A lone histidine, set in a loop among helices, marks this binding site on a CBS domain-containing protein from Thalassiosirophycidae. The site also offers an alanine-rich helix, a neighbouring pair of tryptophans and a scattering of charged side chains.

Target sequence: MLVSGFMIPYDKVLKCEASSTVDEVLNLMTDWKVSCLVIVLDNKPTGIITKTDMCWCYRNKVPLDSQVGDIMPWTAGIKKVGCNVDRDSAAKFFEKNKVHHAVVVDDHDAPVGLISAMDIATEVAKDARAWPWNRSETGRVVPIH

Starting minibinder, 67 residues: QSEEELRREEWWAIIQIAIKIVKDLLKEAKREEKNGGDSDEDLEEEIEEAKEILQDFKEVIDDEENN

Structure prediction before any mutation:
Amino acid sequence: MLVSGFMIPYDKVLKCEASSTVDEVLNLMTDWKVSCLVIVLDNKPTGIITKTDMCWCYRNKVPLDSQVGDIMPWTAGIKKVGCNVDRDSAAKFFEKNKVHHAVVVDDHDAPVGLISAMDIATEVAKDARAWPWNRSETGRVVPIH
Amino acid sequence: QSEEELRREEWWAIIQIAIKIVKDLLKEAKREEKNGGDSDEDLEEEIEEAKEILQDFKEVIDDEENN
């Protein structure tokens, strides 16, 4: 299974500008009922901001008119995965690098989707349940990826 | 080393990687809950989702060990 088979298509990913304020991002998350957004600068994904980040802003009294590009960890960077990468290779990448989210890119480095560590783990669990059933019952069934 | 044995080893390896991913996410979510001190419904949902996935993996492992 390729990451493109279970990713969120990029046109369905909610985005905000690096110049967007904390208040604007919070309203977007609330209005659209999403837990994360992709931060863009010059039409390029530069970061990911989550409801956990909004909770951090609240706890630390970050003003609502602060720009999200100024408050996000600049050293975190955006993580990228190729759209032709298989799920298992993506799982290894996420575990090794402690990645929670990655933008999926095509061969031209253009964003085509978003994947999460939880989505990968969910897909692994689905296949793991199917594989033992098929192998245990027949002994001749090829494992599902 | 048969092709089937390699696939079973790969299957087991990827399950362990996925479990580690979810356990790390669960530990981080629980740490954030303690630091927040407030009710956070989205965080509680993330914690519960992680626990459900770990239970799914536990059942898969238990079934494999019993076969």
């Amino acid at each position: 299974m390729l990451v493109s088979g279970f990713m969120i298509p990029y046109d369905k990913v909610l985005k905000c500008e690096a110049s967007s304020t904390v208040d604007e991002v919070l309203n977007l998350m609330t209005d659209w009922k999403v837990s994360c957004l992709v931060i863009v600068l010059d039409n390029k994904p530069t970061g990911i901001i989550t409801k956990t980040d909004m909770c951090w802003c609240y706890r630390n009294k970050v003003p609502l008119d602060s720009q999200v590009g100024d408050i996000m960890p600049w050293t975190a960077g955006i993580k990228k995965v190729g759209c032709n990468v298989d799920r298992d290779s993506a799982a290894k990448f996420f575990e090794k690098n402690k990645v929670h989210h990655a933008v999926v890119v095509d061969d031209h480095d253009a964003p085509v989707g978003l994947i999460s560590a939880m989505d990968i783990a969910t897909e692994v669990a689905k296949d793991a349940r199917a594989w033992p059933w098929n192998r245990s019952e027949t002994g001749r069934v090829v494992p599902i990826h | 080393q048969s092709e089937e044995e390699l696939r079973r080893e790969e299957w087991w390896a990827i399950i362990q990687i996925a479990i580690k991913i979810v356990k790390d996410l669960l530990k981080e979510a629980k740490r954030e809950e303690k630091n927040g001190g407030d009710s956070d419904e989205d965080l509680e949902e993330e914690i519960e989702e992680a626990k459900e996935i770990l239970q799914d993996f536990k059942e898969v492992i238990d079934d494999e060990e019993n076969n």

All structures and binding changes described here were computed, not measured.

The starting binder laid two helices against the target. On the first, W11 met target A128 and W131, while I14, A18, I21 and L25 covered a largely nonpolar stretch including target A117, M118, A121 and V124. The second ran from target K51 past M118 to R129. Each mutant was built on the best design so far, called the baseline, and compared with it. Replacements always refer to the binder.

## Mutant 1

In A13→E + K23→Q + D42→E + D56→Y, the original D42 and D56 had formed salt bridges with target K51 and R129, respectively. A13 and K23 had no steady partners. The set was predicted to enhance affinity and became the baseline.

Y56 lay against target A125 and R129 and hydrogen-bonded to the A125 backbone, while binder D63 took over the bridge to R129. E13 paired with target K92, and E42 retained K51. The tyrosine probably added buried surface without sacrificing charge pairing, although its share was not isolated.

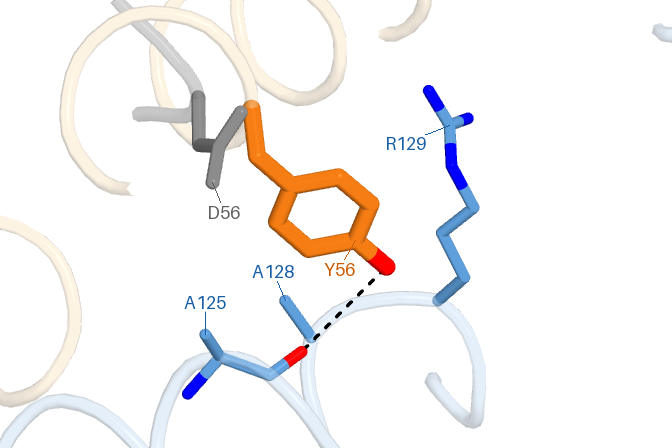
D56→Y beside target A125, A128 and R129, with the old side chain gray, the new one orange and target residues blue. These views use one predicted model apiece and draw its polar contacts as dashes; the text goes by what most predictions agree on, which may be fewer bonds.

## Mutant 2

L6→H + R8→V + D40→E + Y56→F altered the new tyrosine, along with R8, which rested on target W131 and W133, and D40, which paired with target K51. L6 had no lasting contact. The prediction was reduced binding.

F56 kept its packing but lacked the hydroxyl for the backbone bond. V8 retained only target W133, E40 let go of K51, and the pose shifted. The lost polar contacts may together explain the decline.

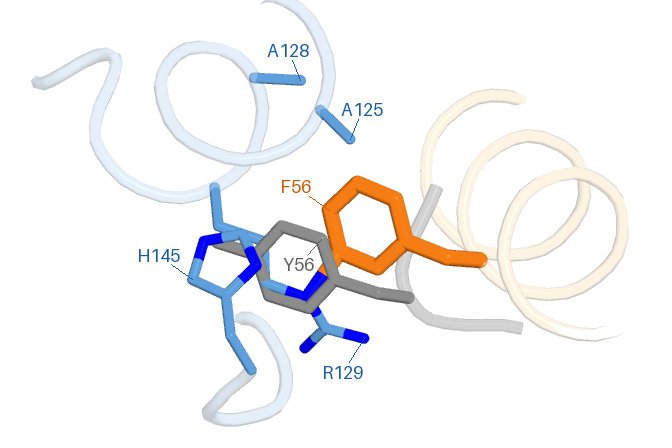
Y56→F beside target A125, A128, R129 and H145.

## Mutant 3

Before E5→L + E13→D + A18→D + E49→V, A18 sat against target A121 and V124, E49 against M118, and E13 paired with K92. E5 was free. The combination amounted to a large downgrade in predicted binding.

The complex could not be modelled reliably. A plausible cause was D18, which would push a carboxylate into a nonpolar spot with nothing to compensate for lost water.

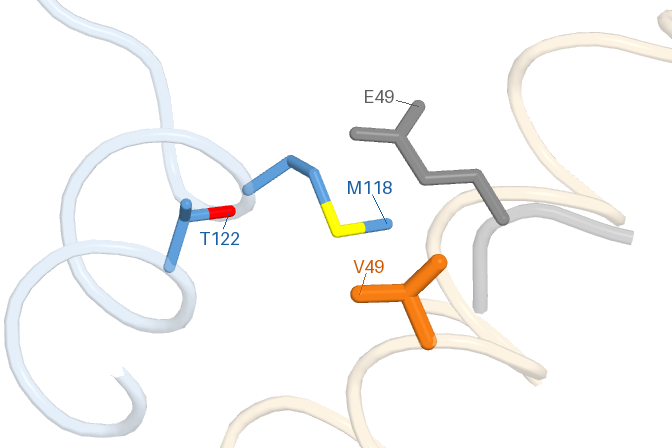
E49→V, laid onto the earlier design's pose, beside target M118 and T122.

## Mutant 4

D24→S + N35→V replaced an aspartate paired with target K98 and an asparagine that met target R59 through packing and a backbone hydrogen bond. Set against the baseline, modelled affinity came out ahead, and both replacements were carried forward.

S24 hydrogen-bonded to target H100, the loop histidine, and V35 leaned on target Y58 and R59. Binder I21 also reached target F94 and I120. A small polar group by the histidine and added nonpolar surface farther along may have seated the helix better.

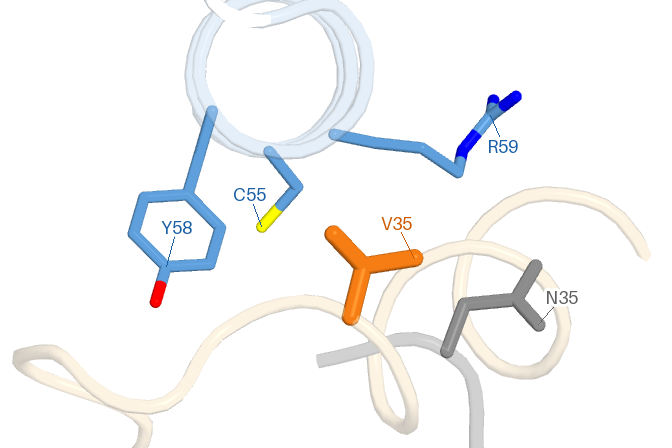
N35→V beside target C55, Y58 and R59.

## Mutant 5

I14→V + I21→L + V22→A + D63→Q changed residues that all touched the target: I14 at D88 and V124, I21 at F94, E95, A117 and I120, V22 at M118, and D63 at R129. Predicted target engagement was greatly reduced.

V14 kept its partners, and L21 traded target I120 for A91, but A22 and Q63 made no steady contact. Trimming nonpolar side chains while removing a salt bridge probably had a cumulative cost.

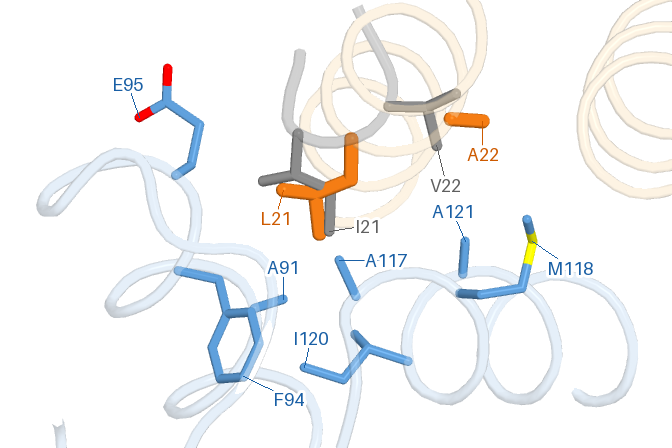
I21→L + V22→A among target A91, F94, E95, A117, M118 and I120.

## Mutant 6

In I14→T + K20→R + G36→L, the outgoing I14 had touched target D88 and V124, K20 had rested on target E95, and G36 had no partner. The model classed the set as affinity-enhancing, making it the new baseline.

T14 preserved the packing and added a hydrogen bond to target D88, which valine could not supply. R20 formed a salt bridge with target E95, and L36 covered target K51 and C55. Each seemed suited to its surroundings, so none could take sole credit.

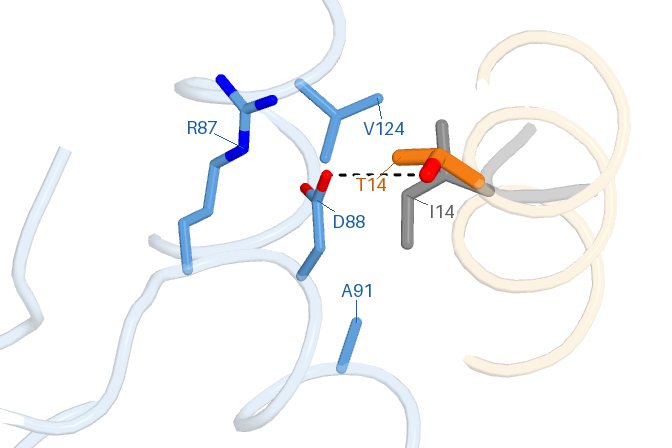
I14→T beside target R87, D88, A91 and V124.

## Mutant 7

R8→Q + K30→Q + E59→R involved R8, which lay on target W133, the unengaged K30, and E59, which grazed target R129. The calculation pointed to weaker binding.

Q8 moved to target W131. Binder R7 lost target W133, L36 lost K51, and V60 lost R129, suggesting a loosening spread across the interface.

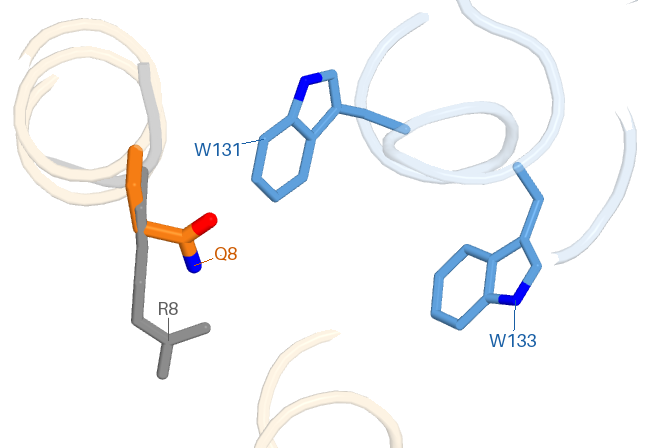
R8→Q beside target W131 and W133.

## Mutant 8

In E13→A + L25→Q + R31→E + E46→V, the best-connected original was L25, packed against target H100 and M118 with its backbone hydrogen-bonded to H100. E13, R31 and E46 only brushed target K92, R59 and M118, respectively. The result was a severe downgrade in expected binding.

Q25 still touched both partners and bonded to the histidine, but the other new residues made no steady contact, and binder I21 lost target F94 and E95. A polar amide beside the methionine may have disturbed the neighbouring packing.

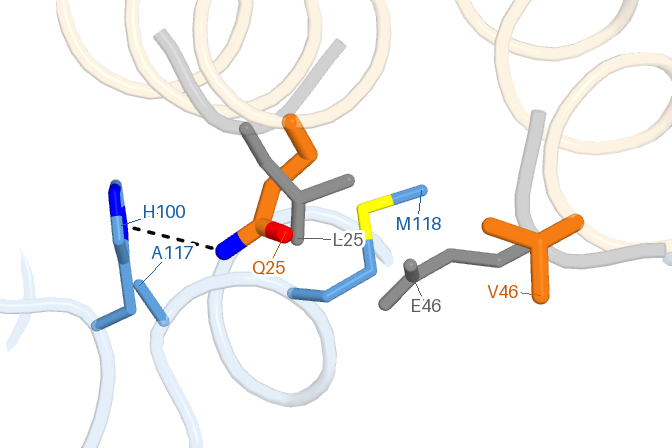
L25→Q + E46→V beside target H100, A117 and M118.

## Mutant 9

R8→Q + V60→A replaced the arginine on target W133 and a valine lying against target A128 and R129. Computed affinity came out behind the baseline.

Q8 found no stable partner, and A60 scarcely reached the valine's. Binder R7 also lost target W133, and W11 its bond to the A128 backbone. Either replacement could have loosened this end of the interface.

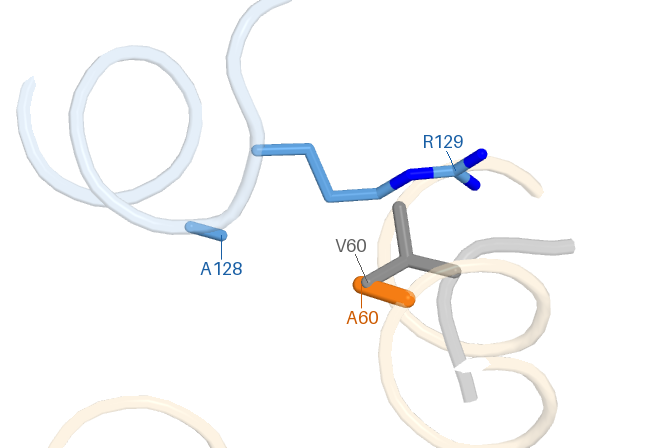
V60→A beside target A128 and R129.

## Mutant 10

Before W11→F + I21→L + I53→Y, W11 lay against target W131, W133 and N134 and hydrogen-bonded to the A128 backbone. I21 met target F94, E95, A117 and I120, while I53 met M118 and T122. Modelled engagement was reduced relative to the baseline.

F11 touched target D127, A128 and W131 but had no ring NH to donate. L21 gained target A91 while losing A117 and I120, and Y53 added target A125 and a hydrogen bond to T122. The smaller ring at position 11 plausibly fitted the tryptophan-rich patch less well.

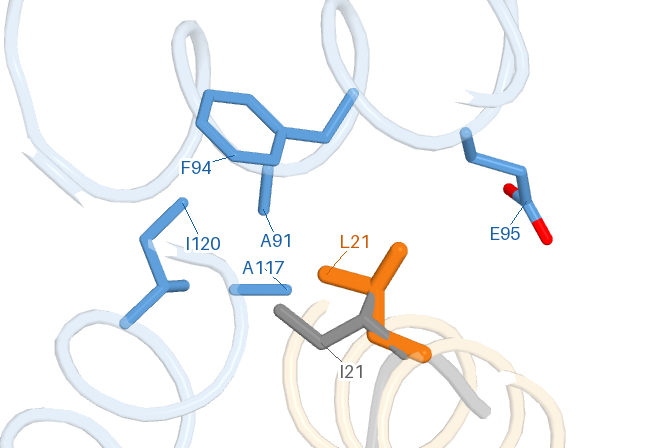
I21→L among target A91, F94, E95, A117 and I120.

## Mutant 11

R7→N + L25→K + D40→L + E59→K removed R7 from target W131 and W133, L25 from H100 and M118, and D40 from K51. E59 had only skimmed target R129. The set was predicted to be strongly affinity-reducing.

No dependable pose emerged, leaving the new contacts unknown. Burying a lysine against the methionine would probably be costly, as might losing the salt bridge at position 40.

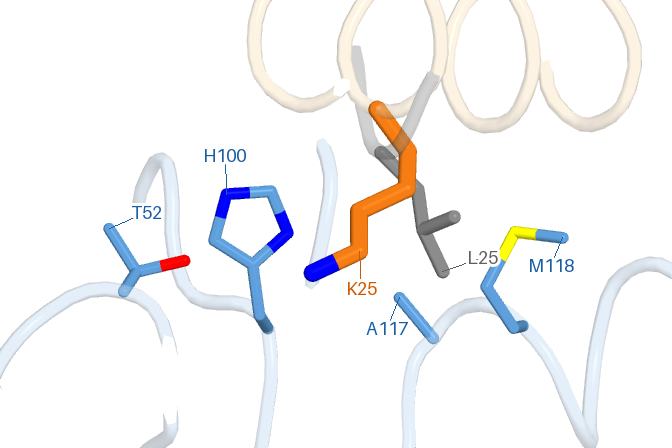
L25→K, laid onto the earlier design's pose, beside target T52, H100, A117 and M118.

## Mutant 12

In E32→V + E59→R, the original E32 had touched target K51, T52 and C55 and hydrogen-bonded to T52, while E59 lay at the fringe of target R129. The prediction was essentially unchanged binding, and the baseline stayed.

V32 kept the packing without the hydrogen bonds, and binder R59 was unengaged. Those bonds may have been worth little more than bonds to water. Binder W11 also lost its backbone bond to target A128, while Y56 gained a bond to R129.

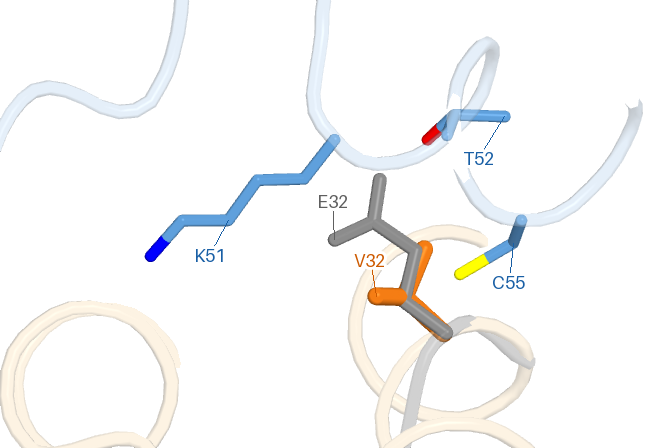
E32→V beside target K51, T52 and C55.

## Mutant 13

I21→L + I53→Y revisited the isoleucines at the target's F94 patch and at M118 and T122, this time leaving binder W11 intact. Predicted affinity came out about even, and the pair was not adopted.

L21 and Y53 made the same contacts as in mutant 10. Because the two mutants differed only at position 11, the earlier decline could be traced to W11→F in this background.

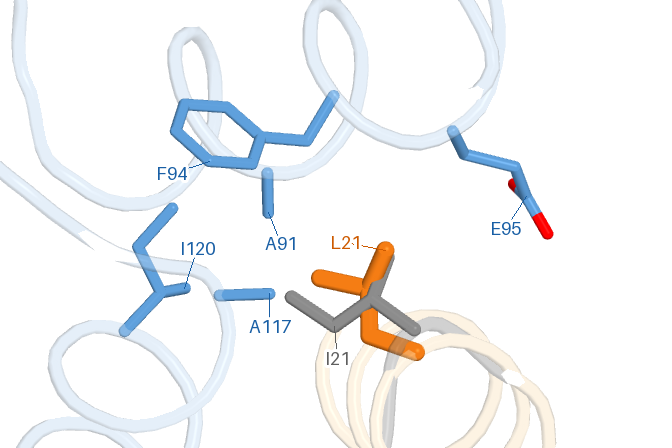
I21→L beside target A91, F94, E95, A117 and I120.

## Mutant 14

I15→M + R20→Q + E28→Q replaced I15, marginally in contact with target V124 and A128, R20, paired with target E95, and E28, hydrogen-bonded to target T52 and H100. Computed engagement fell below the baseline.

M15 settled on target A128, and Q28 preserved the hydrogen bonds. Q20 still touched target E95 but could not form a salt bridge. Lost charge at position 20 or 28 was a possible cause.

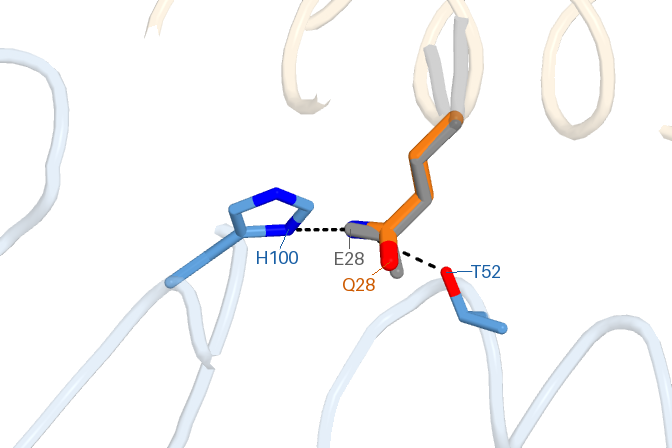
E28→Q beside target T52 and H100.

## Mutant 15

Before I17→D + L25→V + Y56→F, I17 covered target A91, K92 and E95, L25 met H100 and M118, and Y56 met A125 and R129. The combination proved roughly neutral for predicted binding and was not kept.

D17 approached the like charge of target E95, and the bridge from binder R20 disappeared. V25 and F56 kept their packing but lost their hydrogen bonds. New contacts from binder A18, V22 and S24 may have compensated. Evidently neither that bridge nor the tyrosine hydroxyl was indispensable.

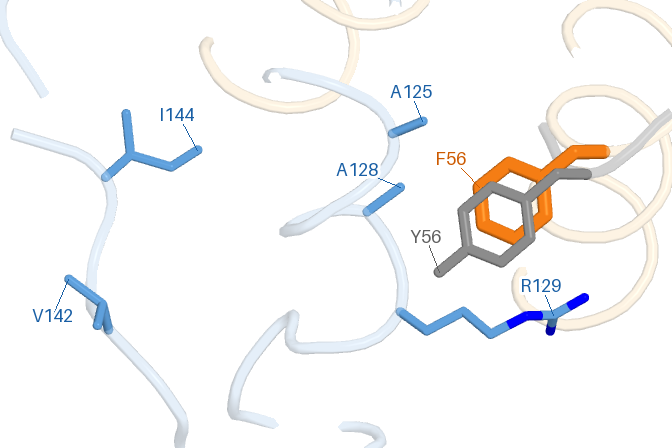
Y56→F beside target A125, A128, R129, V142 and I144.

## Mutant 16

S24→K + L25→I + E59→I changed S24 and L25, both bonded to target H100, with L25 also on M118, and E59 at the edge of target R129. Modelled affinity came out far behind the baseline.

K24 left the histidine and grazed target K98. I25 kept its packing but not the backbone bond, and binder R20 lost target E95. Since the similarly branched valine had been tolerated at position 25, suspicion fell on the lysine, placed near another positive charge.

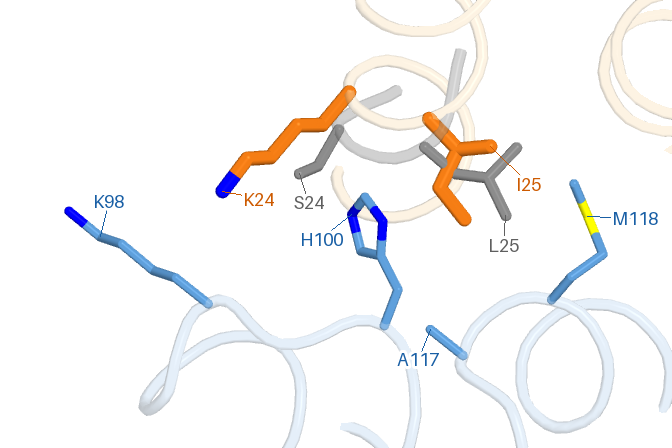
S24→K + L25→I beside target K98, H100, A117 and M118.

## Mutant 17

R8→L + E32→D + E42→V replaced R8 on target W133, E32 on K51, T52 and C55, and E42, paired with K51. Predicted engagement was comparable to the baseline, which was retained.

L8 found target P132, D32 still bonded to T52, and V42 reached target K33, V34 and S35. These outlying positions apparently could exchange one contact for another.

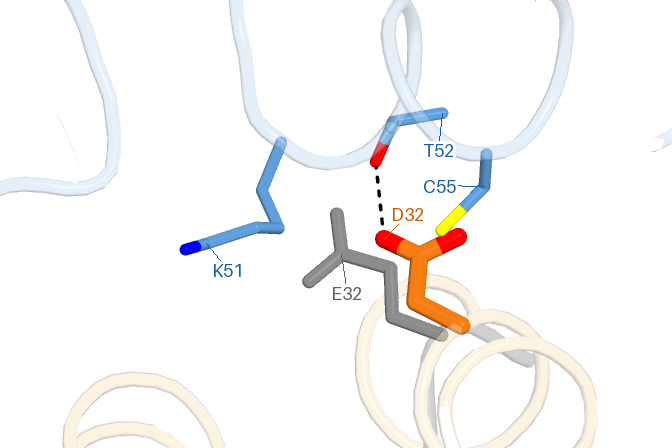
E32→D beside target K51, T52 and C55.

## The resulting design

Mutant 6 was the best overall, with far better predicted binding than the start. It carried A13→E + I14→T + K20→R + K23→Q + D24→S + N35→V + G36→L + D42→E + D56→Y.

Final sequence: QSEEELRREEWWETIQIAIRIVQSLLKEAKREEKVLGDSDEELEEEIEEAKEILQYFKEVIDDEENN

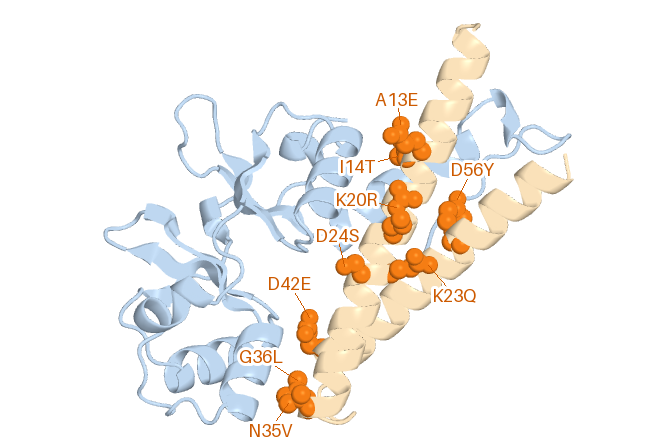
The final complex, with the target pale blue, the binder pale orange and side chains that differ from the start shown as orange spheres.

## What the target preferred

The predictions favored a nonpolar core: binder A18 against target V124, isoleucine or leucine at 21 against F94, and leucine at 25 against H100 and M118, with valine tolerated. On the second helix, I53, an aromatic residue at 56, F57 and V60 covered the target from M118 to R129. The best-isolated preference was for tryptophan over phenylalanine at binder position 11, beside target W131 and W133.

Around that core, the favored designs placed threonine at 14 by target D88, arginine at 20 by E95, serine at 24 and glutamate at 28 by H100, and aspartate at 40 by K51. Nonpolar residues at 35 and 36 covered the region of target C55. These preferences rested on grouped replacements, and binder positions 32 and 42 accepted alternatives.

The models disfavored combinations that put charge at binder position 18, polar or charged side chains at 25, or lysine at 24, as well as those that shortened the valines at 22 or 60.